# Sequence changes in a minibinder against a polyketide synthase carrier domain

The target is the carrier domain of highly-reducing polyketide synthase 1 from Aureobasidium melanogenum.

Target sequence: KALEVLYGALVTKLAAVLMLSVEEMEPSAAVASYSLDSLAAIEVRNWIAREADANVQVLELLTSPSLMELAKLISKKS

Starting binder sequence: SMLAAIQARIKELLDSLAKYVIRLPAGVGPAEAKKLEKEIEKTIGQLEDILKDYDFPDAKEIVQQAKAVLKKSRQ

All structures and binding outcomes here are computed predictions, not laboratory measurements.

1. The first mutant carries Q65E in binder helix 3, where Gln65 rests against target Gln57 and Leu59 and hydrogen-bonds to the backbone of Val58 and Leu59. Predicted affinity following this replacement turns out much higher. Glu65 keeps those contacts, while binder Lys11 and Leu14 settle against target Asp37 and Ser38, respectively. A charged carboxylate probably accepts hydrogen bonds from backbone NH groups more strongly than a neutral amide does. This mutant becomes the working design.

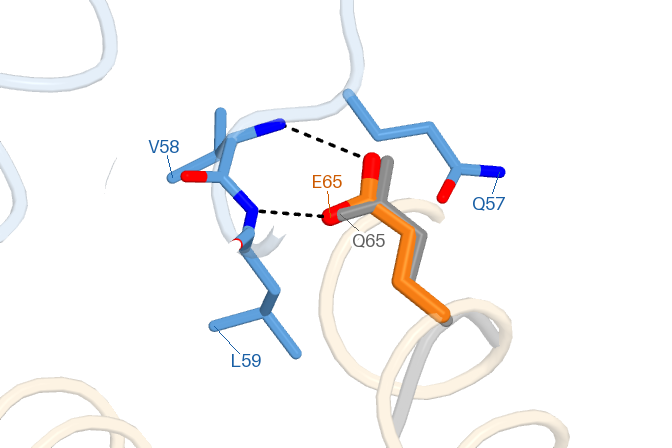
Q65E beside target Gln57, Val58 and Leu59, with the old side chain gray, the new one orange and target residues blue. Dashes in these pictures mark polar contacts in a single prediction; the description keeps to bonds found in a majority of the models.

2. I6A shortens a helix 1 residue that has no lasting contact with the target. The prediction is a better binder than the working design. Ala6 makes no steady contact either, and binder Lys11 loses its packing against target Asp37, so the contacts do not explain the gain. I6A is kept.

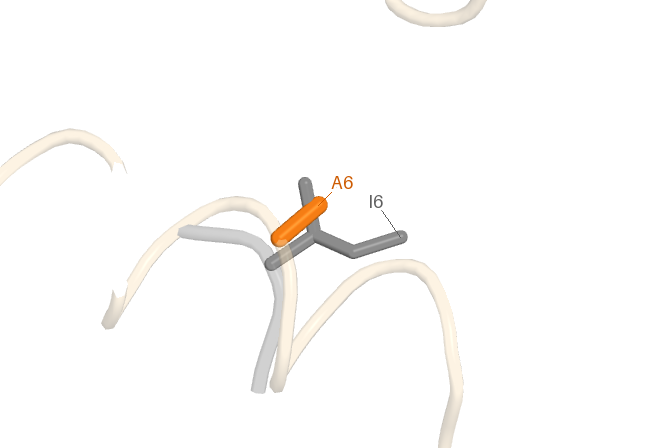
I6A, with no target residue near enough to draw.

3. P25V replaces a helix 1 proline that does not steadily engage the target. Carrying it, the design is expected to bind much more strongly. Val25 lies against target Thr63. The gain may come from this contact, from lifting proline's constraint on the backbone, or both. P25V joins Q65E and I6A in the working design.

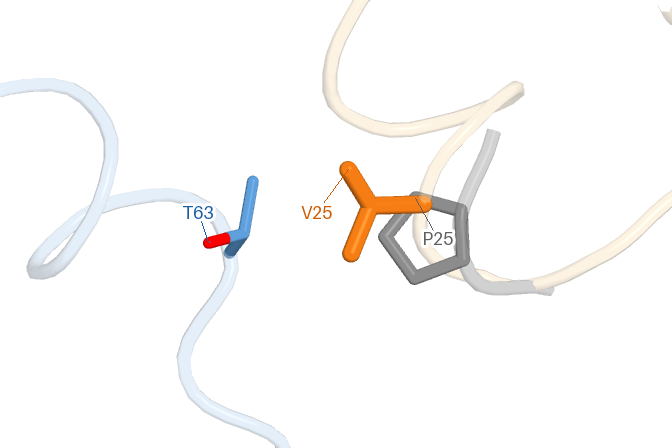
P25V beside target Thr63.

4. D15N alters helix 1 where Asp15 hydrogen-bonds to both the backbone and side chain of target Ser38. Its predicted effect is reduced target engagement. Asn15 retains those bonds and also touches target Asp37, but the neutral amide is probably a weaker partner for Ser38 than the carboxylate. Asp15 stays.

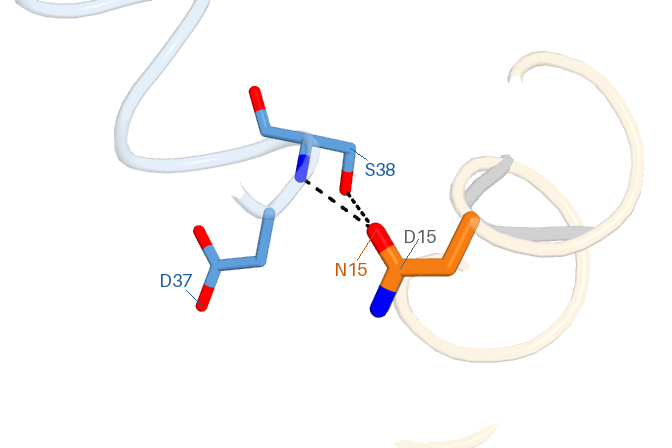
D15N with target Asp37 and Ser38.

5. D15Y puts an aromatic ring in place of the same partner of target Ser38. Computed affinity turns out far lower. The mutant has no reliably modelled bound arrangement, so its contacts are unknown. Tyrosine is plausibly too bulky for a site that suits a short acid, and it is dropped.

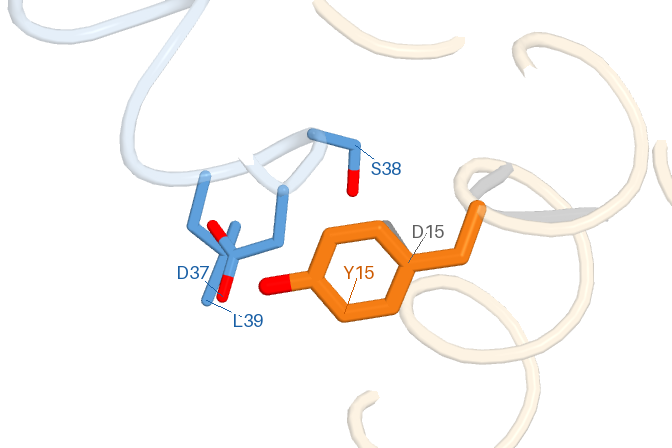
D15Y laid onto the working design's pose, with target Asp37, Ser38 and Leu39.

6. E61D shortens a helix 3 glutamate that forms a salt bridge with target Arg45. The mutant is predicted to be on par with the working design. Asp61 still makes the bridge, suggesting that the flexible arginine accommodates either length of acid. Glu61 is retained.

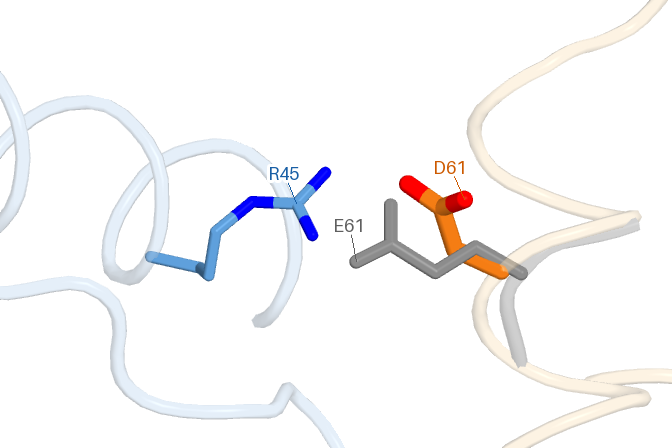
E61D beside target Arg45.

7. D58W replaces a helix 3 aspartate that sits against target Ile42 and also pairs with Arg45. With tryptophan here, the design is expected to be a weaker binder. Trp58 contacts target Leu39 and Ile42, and binder Glu65 gains packing against target Val58, but the salt bridge from position 58 is gone. The extra nonpolar contact apparently cannot repay that loss, and Asp58 stays.

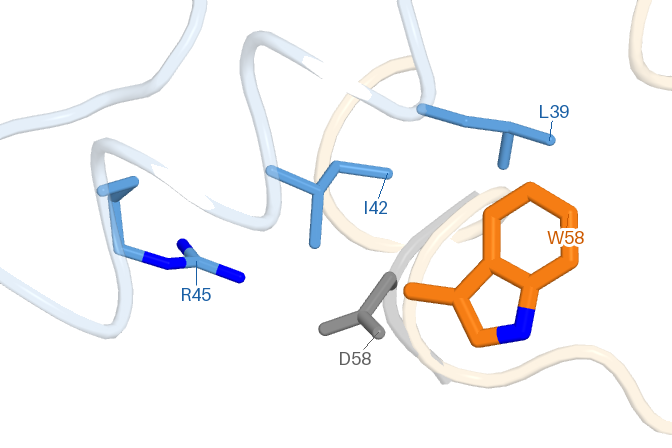
D58W with target Leu39, Ile42 and Arg45.

8. L14D introduces a charge in helix 1, where Leu14 leans on target Ser38. Modelled target engagement is sharply reduced, and no trustworthy bound structure emerges. Aspartate may be costly to bury here, or may disturb the hydrophobic packing that supports the helix. The working design keeps Leu14.

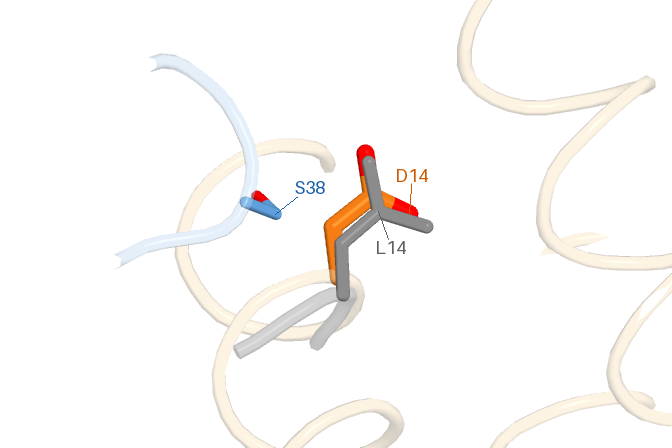
L14D beside target Ser38.

9. A18M lengthens a helix 1 alanine that only grazes target Leu59 and Leu62. Predicted affinity turns out essentially unchanged. Met18 reaches target Asp37, Ser38 and Leu62, but the cost of ordering a flexible side chain may cancel the benefit of added contact. The replacement is not carried forward.

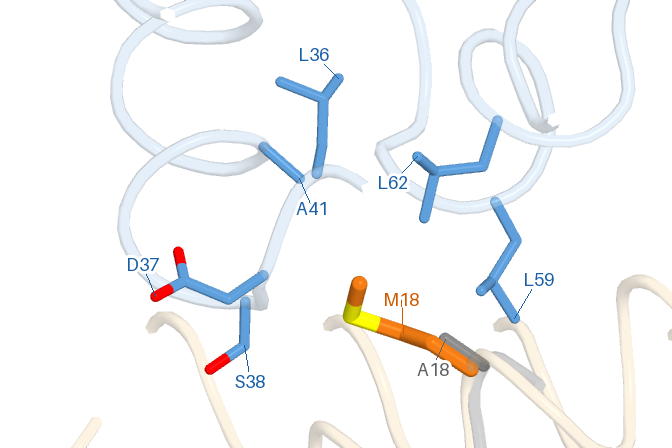
A18M among target Leu36, Asp37, Ser38, Ala41, Leu59 and Leu62.

10. M2I changes a residue near the start of helix 1 with no persistent target contact. This mutant is expected to bind about as well as the working design. Ile2 likewise stays out of the interface, which probably explains the tolerance. Met2 remains.

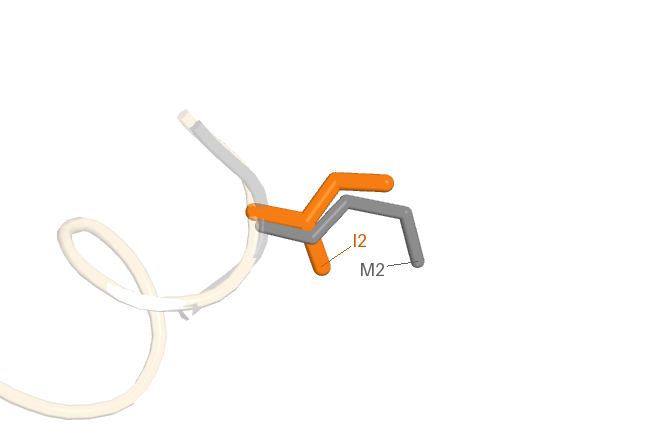
M2I, with no target residue within drawing range.

11. E65W replaces the glutamate that touches target Gln57 and Leu59 and hydrogen-bonds to the backbone of Val58 and Leu59. Carrying it, the binder is predicted to be far weaker. Trp65 lies against target Gln57, Leu59 and Glu60, and binder Glu61 gains packing and a hydrogen bond with target Gln57. The backbone bonds disappear, however, and since tryptophan cannot stand in as their acceptor, this is the likely cause. Glu65 stays.

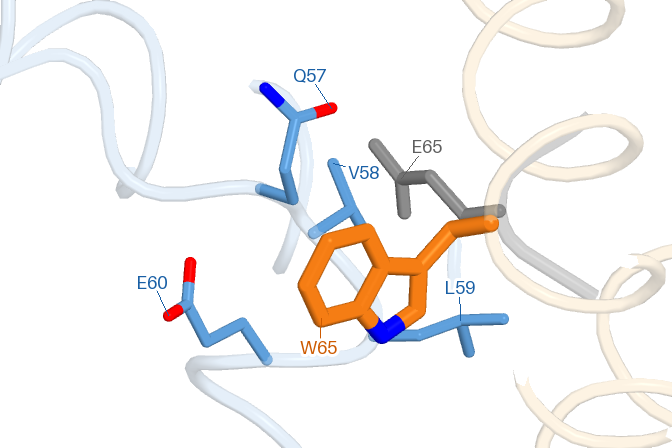
E65W with target Gln57, Val58, Leu59 and Glu60.

12. I22Q places a polar side chain in helix 1, where Ile22 nestles against target Ala32 and Leu62. Computed target engagement is comparable to that of the working design. Gln22 preserves the packing and adds a hydrogen bond to the backbone of target Leu62, which may only repay the cost of stripping water from the amide. Ile22 is retained.

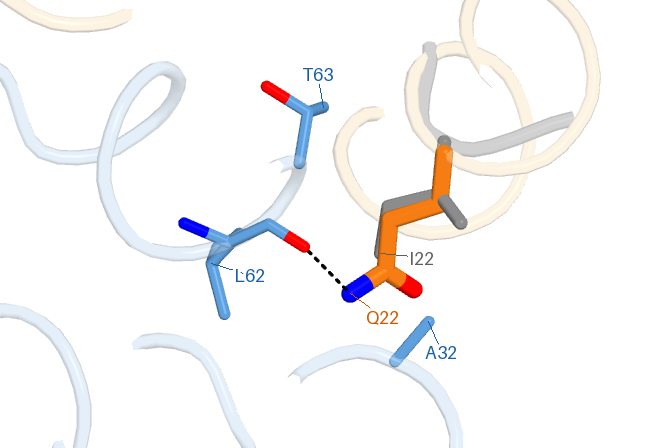
I22Q with target Ala32, Leu62 and Thr63.

13. A66Y enlarges a helix 3 alanine that just brushes target Leu59. Modelled affinity turns out much lower. Tyr66 presses on Leu59, while binder Ile22 loses target Ala32 and Leu62, and binder Val25 loses target Thr63. Elsewhere, binder Lys11 gains packing with target Asp37, the binder's Leu14 backbone hydrogen-bonds to target Ser38, and binder Asp58 hydrogen-bonds to target Asn46. The ring seems to act as a wedge, tilting one end of the interface open. Ala66 stays.

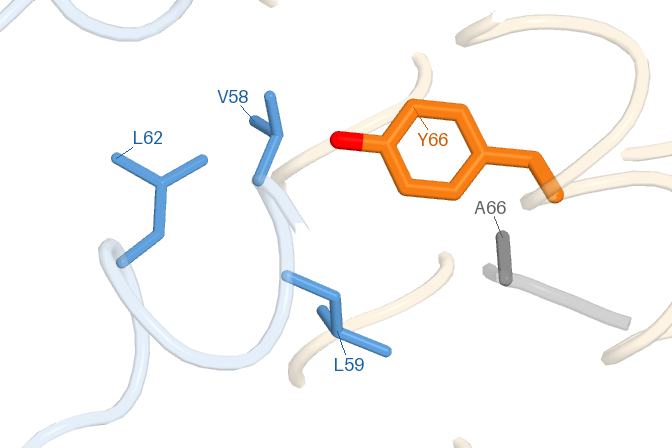
A66Y with target Val58, Leu59 and Leu62.

14. A68G removes a helix 3 methyl group that has no regular contact with the target. Predicted binding is level with the working design. Gly68 also lacks steady contact, though binder Glu65 picks up packing against target Val58. Glycine often destabilizes helices, but any such cost appears small here. The replacement is set aside.

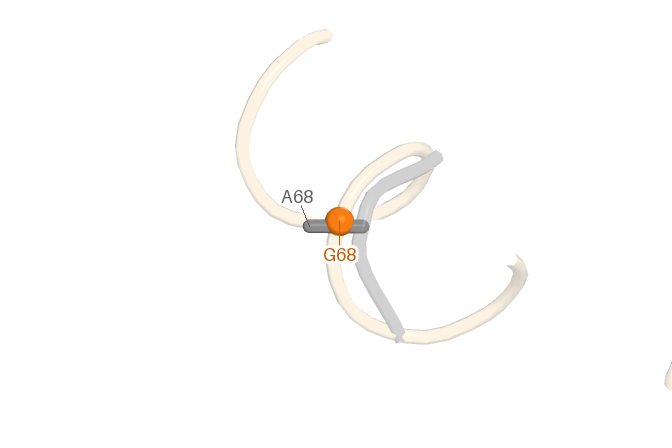
A68G, with no target residue close enough to show.

15. I62T alters helix 3 where Ile62 fits against target Ile42, Val58 and Leu59. With this replacement, the design is expected to bind more weakly. Thr62 holds only Leu59, although binder Glu65 gains packing with target Val58. The smaller, more polar threonine probably covers this hydrophobic patch poorly, and Ile62 stays.

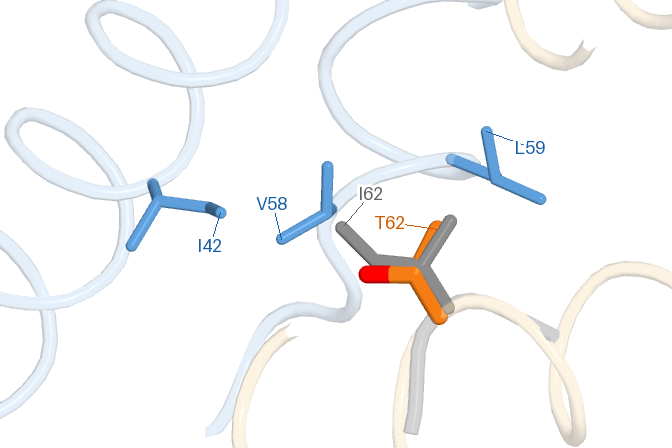
I62T with target Ile42, Val58 and Leu59.

16. I62L exchanges that isoleucine for its isomer at the same hydrophobic patch. The predicted effect is reduced target engagement. Leu62 keeps target Val58 and Leu59 but misses Ile42, while binder Glu65 again gains packing with target Val58. Shape therefore seems to matter as well as hydrophobicity. The working design is unchanged.

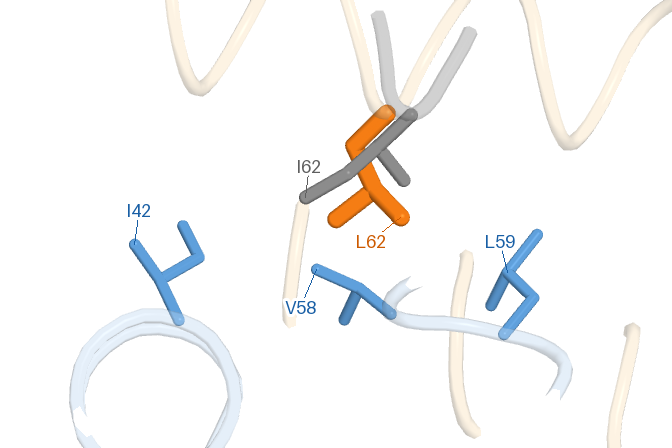
I62L with target Ile42, Val58 and Leu59.

17. D15Q puts a longer, neutral side chain in place of the aspartate bonded to target Ser38. Computed affinity turns out far lower. Gln15 merely skims target Asp37 and Ser38, without the hydrogen bonds. Together with the asparagine and tyrosine mutants, this suggests that both charge and short reach matter. Asp15 is kept.

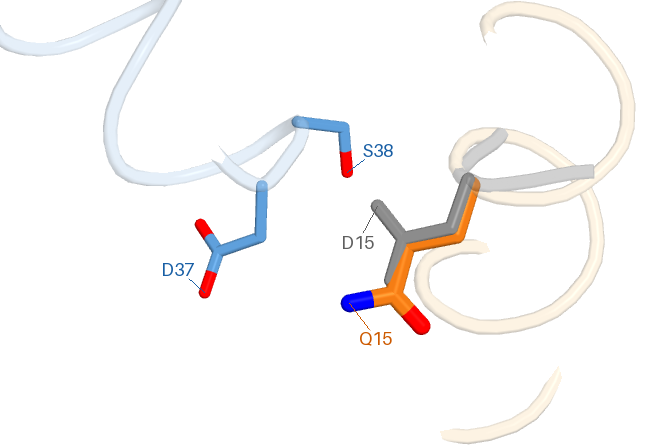
D15Q with target Asp37 and Ser38.

18. V25S swaps the valine touching target Thr63 for a small polar residue. The mutant is predicted to bind on par with the working design. Ser25 still meets Thr63, so the earlier gain from P25V may owe more to removing proline and permitting this contact than to valine's hydrophobicity. Val25 remains.

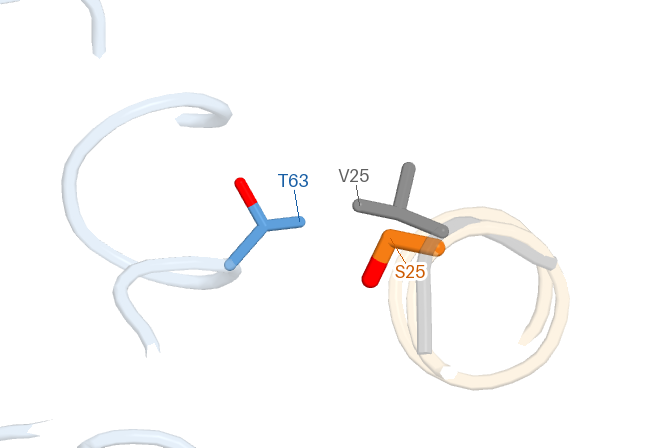
V25S beside target Thr63.

19. I22V trims the isoleucine that contacts target Ala32 and Leu62. Carrying it, the design is expected to bind much as before. Val22 reaches the same residues, suggesting that isoleucine's extra carbon contributes little. Ile22 stays.

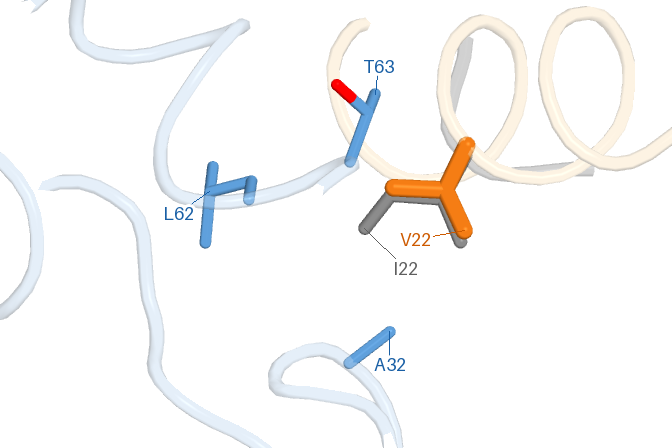
I22V with target Ala32, Leu62 and Thr63.

The best design overall carries I6A, P25V and Q65E. It has a confidently modelled interface and is predicted to bind far better than the starting binder.

Final sequence: SMLAAAQARIKELLDSLAKYVIRLVAGVGPAEAKKLEKEIEKTIGQLEDILKDYDFPDAKEIVQEAKAVLKKSRQ

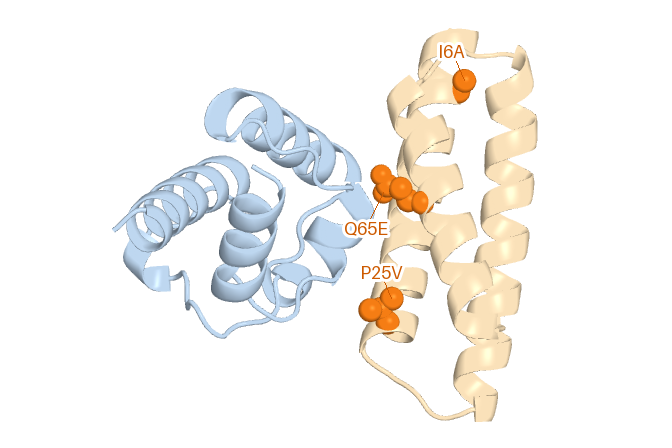
The whole final complex, with the target pale blue, the binder pale orange and the side chains of binder Ala6, Val25 and Glu65 as orange spheres.

Against this target, the predictions favor well-placed acids around a closely fitted hydrophobic contact. Binder position 65 does best with glutamate, bonded to the backbone of target Val58 and Leu59, and position 15 with aspartate, bonded to target Ser38. Acids at binder positions 58 and 61 pair with target Arg45, and either length serves at 61. At binder position 62, isoleucine spans target Ile42, Val58 and Leu59 better than leucine or threonine.

Along helix 1, binder Lys11 forms a salt bridge with target Asp37 and touches Leu39, and binder Val21 meets target Leu59, though neither position is varied. The predictions favor leucine over aspartate at binder position 14, valine or serine over proline at 25, and, for unclear reasons, alanine over isoleucine at 6. Position 22 accepts isoleucine, valine or glutamine, and position 18 alanine or methionine.

The changes they disfavor in the binder are neutralizing or enlarging Asp15, placing an acid at 14, trading the acid at 58 or 65 for tryptophan, and crowding position 66 with a large ring. In these models, added contact does not make up for losing a well-placed carboxylate.